Mutations in a minibinder against a GntR family transcriptional regulator

The target is a transcriptional regulator of the GntR family.

Target sequence: MNAKAGAATAKKPLKDDADLDTRIYQSIFDGVLNHRLTPGTKLPEPELCQLFGVGRAVVRRVLEKLAYDGIVVLRPNKGAVIAEPTPEETREIFEARRSVERMLVELAVQRANAKDIKALRQQLASEHEAMHRFDQPSWATLASGFHMRIAALAGNSILQNYLKELVSRCSLIVGVYEPPGHAPCEHAEHAAIVDCIEARDAAGAMAHMEAHLRDLEERIETSRMRGEKSLGQLLGITASVTPNRAPTWK

Starting binder sequence: MTEIHKEQLKALEKYIKENPDYQEILDEPLKIVYESPNYLLIFTKDYQISIFYREWRNSIKIFVLKKRR

Predicted starting complex, target first:
Amino acid sequence: MNAKAGAATAKKPLKDDADLDTRIYQSIFDGVLNHRLTPGTKLPEPELCQLFGVGRAVVRRVLEKLAYDGIVVLRPNKGAVIAEPTPEETREIFEARRSVERMLVELAVQRANAKDIKALRQQLASEHEAMHRFDQPSWATLASGFHMRIAALAGNSILQNYLKELVSRCSLIVGVYEPPGHAPCEHAEHAAIVDCIEARDAAGAMAHMEAHLRDLEERIETSRMRGEKSLGQLLGITASVTPNRAPTWK
Amino acid sequence: MTEIHKEQLKALEKYIKENPDYQEILDEPLKIVYESPNYLLIFTKDYQISIFYREWRNSIKIFVLKKRR
Repeated sequence: MNAKAGAATAKKPLKDDADLDTRIYQSIFDGVLNHRLTPGTKLPEPELCQLFGVGRAVVRRVLEKLAYDGIVVLRPNKGAVIAEPTPEETREIFEARRSVERMLVELAVQRANAKDIKALRQQLASEHEAMHRFDQPSWATLASGFHMRIAALAGNSILQNYLKELVSRCSLIVGVYEPPGHAPCEHAEHAAIVDCIEARDAAGAMAHMEAHLRDLEERIETSRMRGEKSLGQLLGITASVTPNRAPTWK
Repeated sequence: MTEIHKEQLKALEKYIKENPDYQEILDEPLKIVYESPNYLLIFTKDYQISIFYREWRNSIKIFVLKKRR
């Protein structure tokens, strides 16, 4: 009998309910981050049960956690839908983030040591690899983590907790609306902030953080407006076809 | 094509001409793969190019990423 490599390796069962819940939660949120689950997309319990091979109690528990985190909206007797962030919520979140993170990055410049700078450079290296892999879920985790690392270096737990709440609410907005190909721009913005922290340039770090958050907000808002597709776009007839258009790079 | 997109493409041409490492892009067709009012994502054979018009600063940011094989 020919023993195949890996054929003797049974699929590893999930260790406990916490692992299972976490995997289902992350799978759904990865769908948001990869733009497969758009606002208003329905999440019927029976289909989730079948997809993940789990009972209704597990699915309900995960959907309740997603709802608590603002990723879905539960509808009585109708299952869940992916939440729809509003432009007003987006604007208010970014206004708050600019205020809080300006203070946090100023403190981080004052308090970061050489070990902390090295950790920030390692963070940037991880971001670089995620963007080249086009690994959007890893990128989203790293991008949020960048801000939380700076908050930790600031050494003010009250401000850190405020940022944690803001970043959590922002995660859905970013996941839904950030346009494809955004990561190189955002990574470069993060690198500029780290350069300022390493140089002990508080004014520069604060200015770059503010610009980064304004750029991020604008990328989100311009992407939101793309959702108003013309009939030509829906039929695959783009505006790039015009009677007098001949220009190329030549 | 909007006036903003025209300005973005003009800025890209200038950026490429000023950066010798990117000169090969001038000889390649550009494929717009995503667009919104202020943003263009462009692929060439070897490059991914993102062009942001930043309304809050009235300026254009360009990012060029060489694709891995």

All structures and binding effects described here are computed estimates that only experiments could confirm.

The first mutant combines E55K and K61L in the binder, and its predicted binding is reduced. Lys55 keeps the backbone hydrogen bond to target Glu218 and removes a pairing of like charges. Leu61, however, cannot replace the salt bridges from Lys61 to target Glu189 and Asp215, which is probably the greater cost. The starting sequence remains the working design.

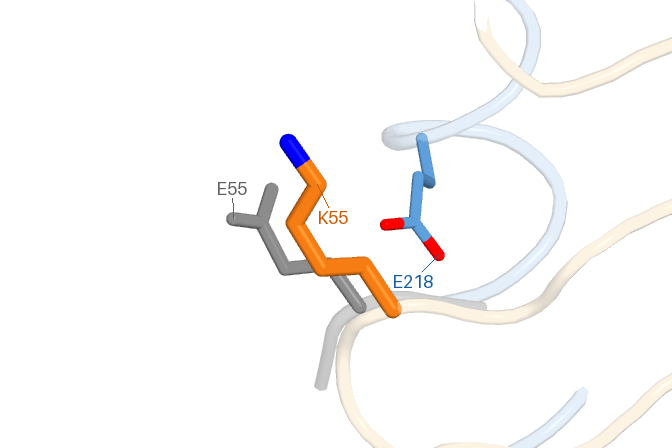
E55K beside target Glu218, with the old side chain gray, the new one orange and target residues blue. Here and below, any dashes link polar atoms that lie close in one sampled model; a bond that most other predictions lack is treated as absent in the text.

With F52V and R54F, predicted affinity decreases. On the binder's third strand, Phe52 rests against target Arg219, which the smaller valine hardly reaches. Phe54 still lies against target Asp215 but lacks arginine's salt bridge. Binder Arg57 picks up that pairing, while two other salt bridges disappear. Neither mutation is kept.

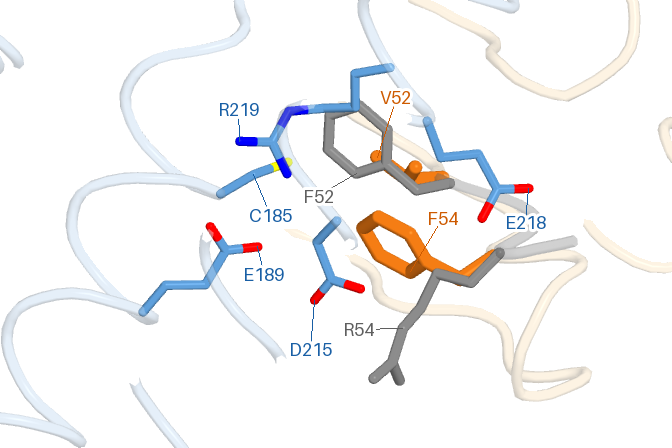
R54F and F52V near target Asp215, Glu218 and Arg219.

Predicted binding is improved by S36A with L41Y. Ala36 gives up a hydrogen bond to target Thr222 but stays packed against Thr222 and Arg226. Tyr41, like leucine, covers target Pro180 and Gly181, and its ring may suit this flat stretch of loop. Binder Tyr39 also gains a hydrogen bond to the backbone of target His182. Both mutations enter the working design.

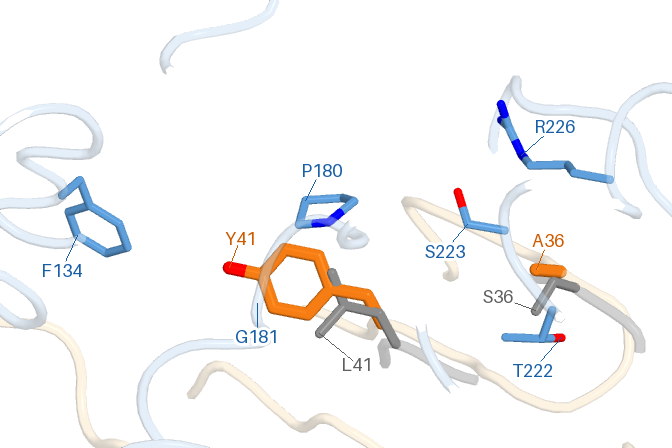
S36A and L41Y with target Pro180, Gly181, Thr222 and Arg226.

The N38Q, F52E mutant is far less likely to bind, by the model, and has no reliable placement on the target. In the working design, the Asn38 backbone hydrogen bonds to target Thr222, and Phe52 lies across target Asp215, Glu218 and Arg219. A glutamate near two acidic residues may be repelled, although Gln38 could contribute. The pair is discarded.

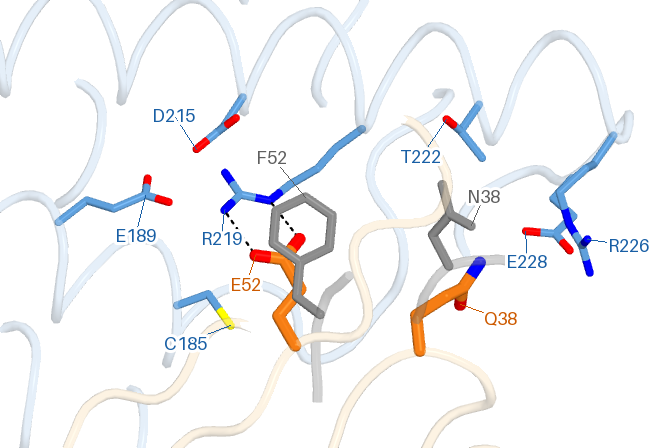
F52E and N38Q near target Asp215, Arg219 and Thr222.

L26Y with F63L leaves predicted binding essentially unchanged. Tyr26, in the binder's second helix, packs against target Trp249, which leucine only grazes. Leu63, on the fourth strand, retains target Pro184 and Cys185 but loses Ala188. These changes may be minor or may cancel, and the working design stays as it is.

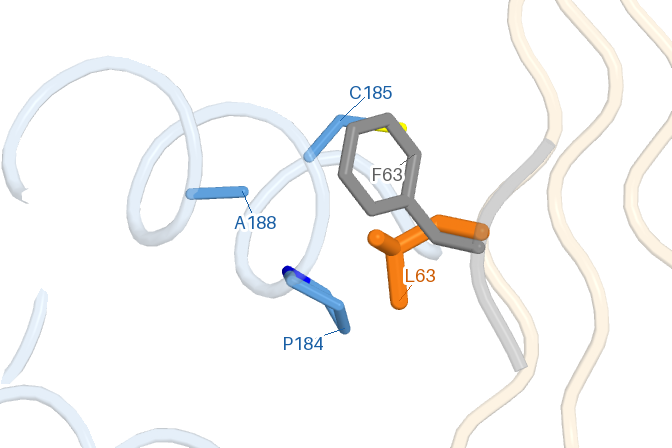
F63L beside target Pro184, Cys185 and Ala188.

Combining P29I with L65A is computed to be strongly unfavorable, and the model finds no dependable binding arrangement. Binder Leu65 packs against target Met131 and His132, a surface that alanine is probably too short to cover. Pro29 has no stable target contact, but replacing it could alter its loop. Both are rejected.

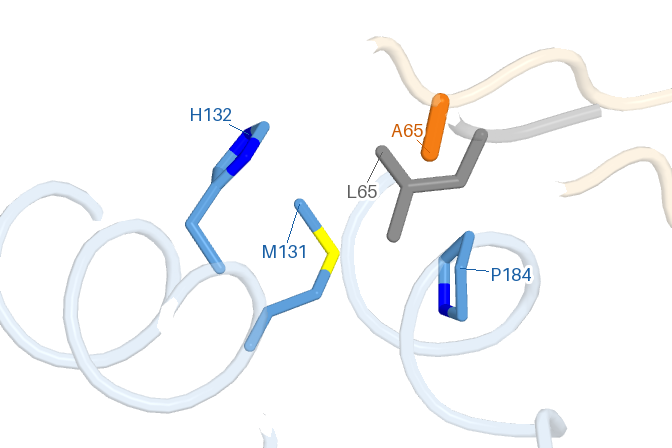
L65A near target Met131, His132 and Pro184.

When L26Y is paired with N38E, predicted affinity decreases sharply. Tyr26 now makes no lasting contact. Glu38 loses the backbone hydrogen bond to target Thr222 and brings a negative charge close to target Glu218. Since L26Y was tolerated alongside F63L, this repulsion is the likelier cause. The mutant is dropped.

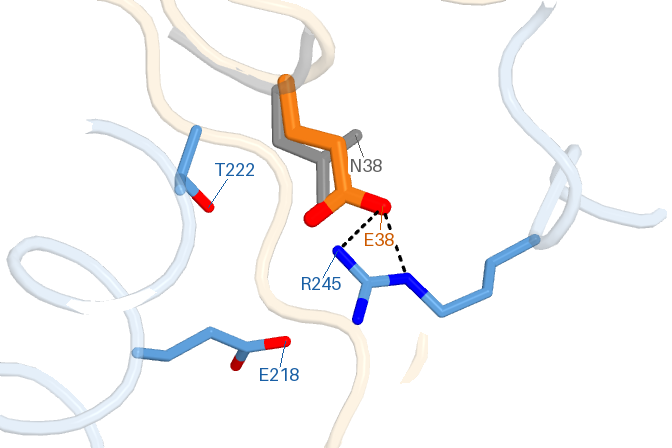
N38E near target Glu218 and Thr222, with the old binder laid onto the new pose.

For E55R with F63S, predicted affinity increases. Arg55 keeps the loop's backbone hydrogen bond to target Glu218 and packs against that residue, replacing a like charge with a complementary one. Binder Asn38 also gains a hydrogen bond to Glu218. Ser63 touches only target Pro184, so a large ring seems dispensable here. The separate contributions are unknown, and both mutations are carried forward.

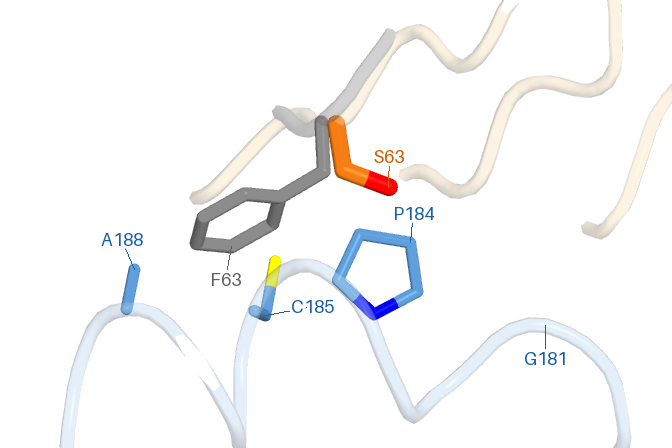
F63S with target Pro184, Cys185 and Ala188.

Predicted binding is reduced in the R55N, S63Q mutant. Asn55 adds a hydrogen bond to target Glu218, and Gln63 regains target Cys185, so the local contacts do not explain the decline. Losing the positive charge may matter, as may the lost contacts of binder Ser50 with target Gly181 and binder Leu65 with target Phe134. Arg55 and Ser63 stay.

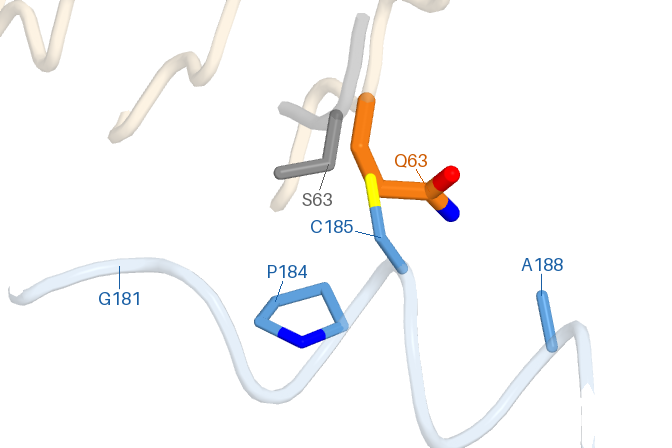
S63Q beside target Pro184 and Cys185.

E13M with F52Y is computed to be unfavorable. Neither residue at binder position 13 holds a steady contact in this comparison. Tyr52 hydrogen bonds to target Glu218 and the Arg219 backbone but leaves Asp215. The binder shifts, and its Asn38 loses hydrogen bonds to Glu218 and Thr222, suggesting that the added hydroxyl is accommodated at the expense of existing contacts. Neither change is adopted.

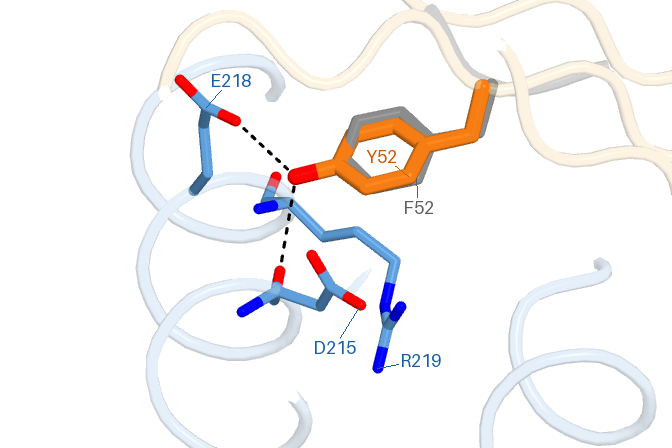
F52Y with target Asp215, Glu218 and Arg219.

R54Q and L65H together greatly reduce predicted binding. Gln54 offers target Asp215 a neutral hydrogen bond in place of a salt bridge. Leu65 in the working design spans target Met131, His132, Phe134 and Pro184, whereas the more polar histidine retains only Pro184. Either loss could be responsible, and the pair is set aside.

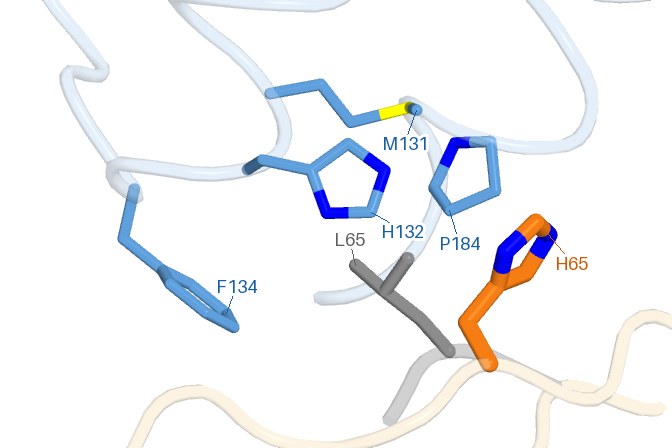
L65H near target Met131, His132, Phe134 and Pro184.

By the model, the I32Q, F52Y mutant is much less likely to bind, and no convincing complex emerges. Binder Ile32 has no persistent target contact here, though a polar replacement might destabilize its strand. Tyr52 again replaces the phenylalanine lying over target Asp215, Glu218 and Arg219. Both mutants containing it fare poorly, but neither isolates it. The working design is retained.

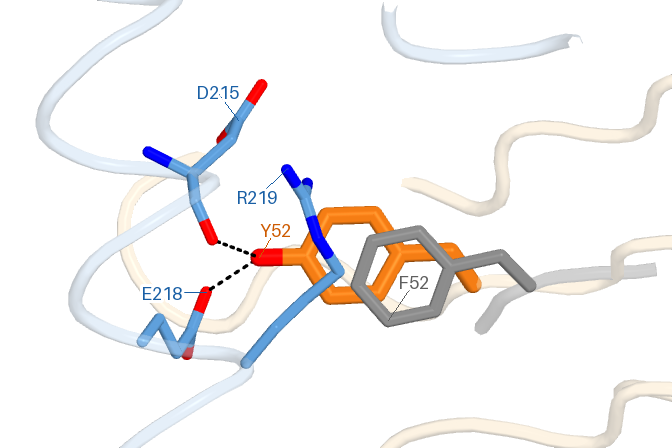
F52Y near target Asp215, Glu218 and Arg219.

With Q48K and N58D, predicted binding is improved. Lys48 packs against target Phe134 as glutamine does, and Asp58, like asparagine, makes no consistent contact. Elsewhere, the backbone of binder Ile25 gains a hydrogen bond to target Trp249, while binder Ser50 and Ser63 lose contacts. These changes offer no clear explanation for the gain. Both mutations join the working design.

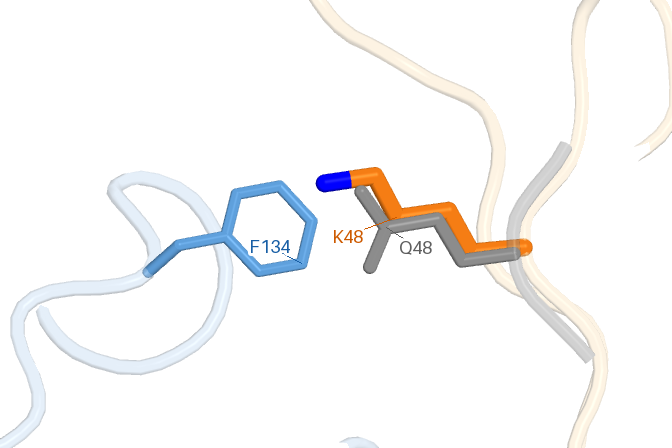
Q48K beside target Phe134.

Predicted affinity decreases markedly with I32V and Y34Q. Binder Tyr34, on the first strand, packs against target Pro179, Pro180 and Arg226 and hydrogen bonds to Ser223, but glutamine merely brushes the prolines. Val32 loses the contact that Ile32 now makes with target Pro247. Binder residues 36 to 38 also lose contacts, suggesting that the ring anchors this segment. The mutations are not retained.

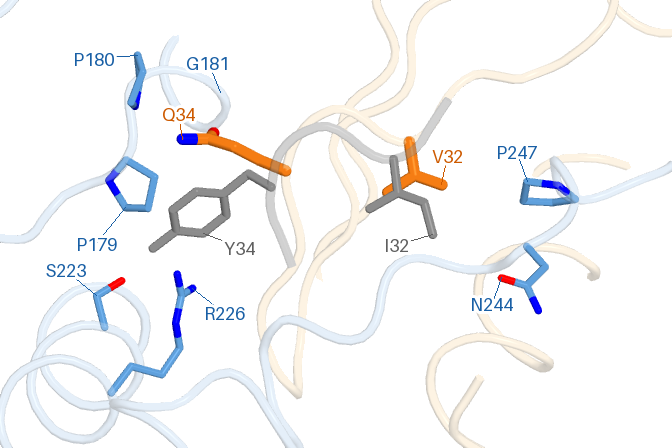
Y34Q and I32V near target Pro179, Pro180, Ser223, Arg226 and Pro247.

The combination of L26Q and Y34V is computed to be highly unfavorable and yields no trustworthy pose. Binder Leu26 scarcely meets target Trp249, although it may support the fold. Valine lacks both the ring that Tyr34 sets against the target's prolines and its hydroxyl for Ser223, making position 34 the more plausible cause. This mutant is also rejected.

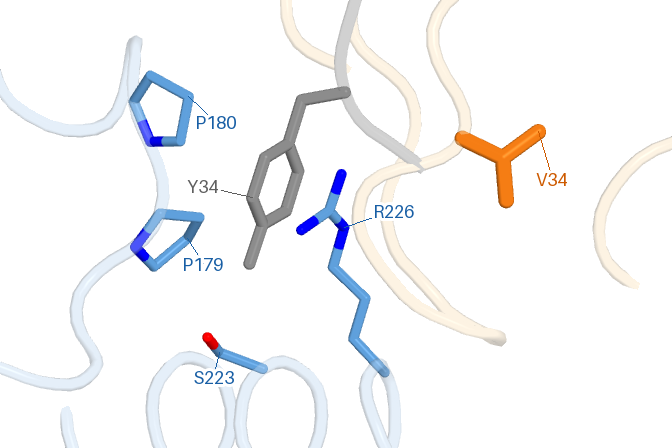
Y34V near target Pro179, Pro180, Ser223 and Arg226, with the mutant laid onto the earlier design's pose.

R54Q with L65A causes a large decrease in predicted affinity. Gln54 again trades the salt bridge to target Asp215 for a hydrogen bond, and Ala65 loses all of leucine's packing against target His132, Phe134 and Pro184. The salt bridge from binder Arg68 to target Glu129 also disappears. Neither mutation is carried forward.

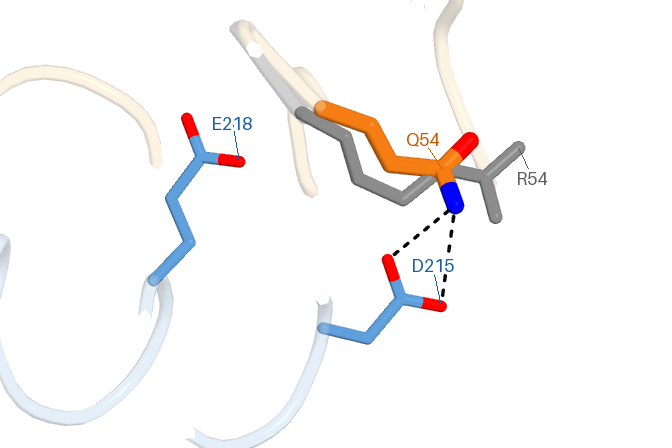
R54Q beside target Asp215 and Glu218.

The best design overall carries S36A, L41Y, Q48K, E55R, N58D and F63S. Its predicted binding is greatly improved over the start, and its interface is modelled with confidence.

Final binder sequence: MTEIHKEQLKALEKYIKENPDYQEILDEPLKIVYEAPNYLYIFTKDYKISIFYRRWRDSIKISVLKKRR

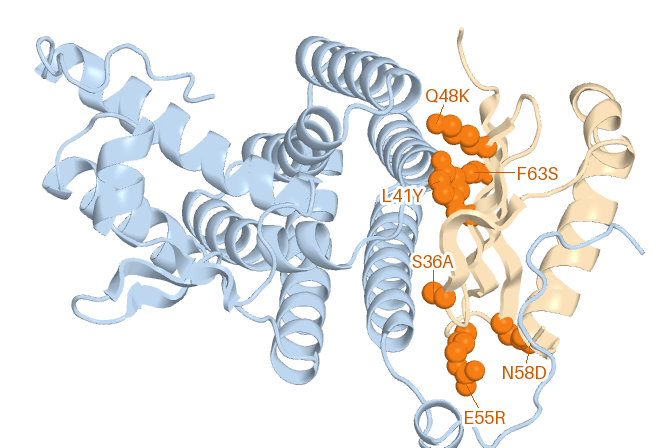
The final complex, with the target pale blue, the binder pale orange and side chains that differ from the start as orange spheres.

Because mutations come in pairs, the preferences at single positions are inferences. Against the target's Pro179 to His182 loop, the predictions favor tyrosines at binder positions 34, 39 and 41, which supply ring packing and, at 34 and 39, hydrogen bonds. The acidic surface of target Glu189, Asp215 and Glu218 is best matched by binder Arg54, Arg55 and Lys61, with Phe52 and Trp56 packed alongside and a neutral Asn38 bonding to Glu218 and Thr222. Binder Leu65 provides hydrophobic cover for target His132, Phe134 and Pro184, and nearby Arg68 pairs with target Glu129. Small side chains suffice at binder positions 36 and 63.

The predictions disfavor acidic residues at binder positions 38 and 52, removal of the positive charge at 54 or 61, loss of the ring at 34, and small or polar replacements for Leu65. At position 52, they favor phenylalanine over valine, glutamate and even tyrosine.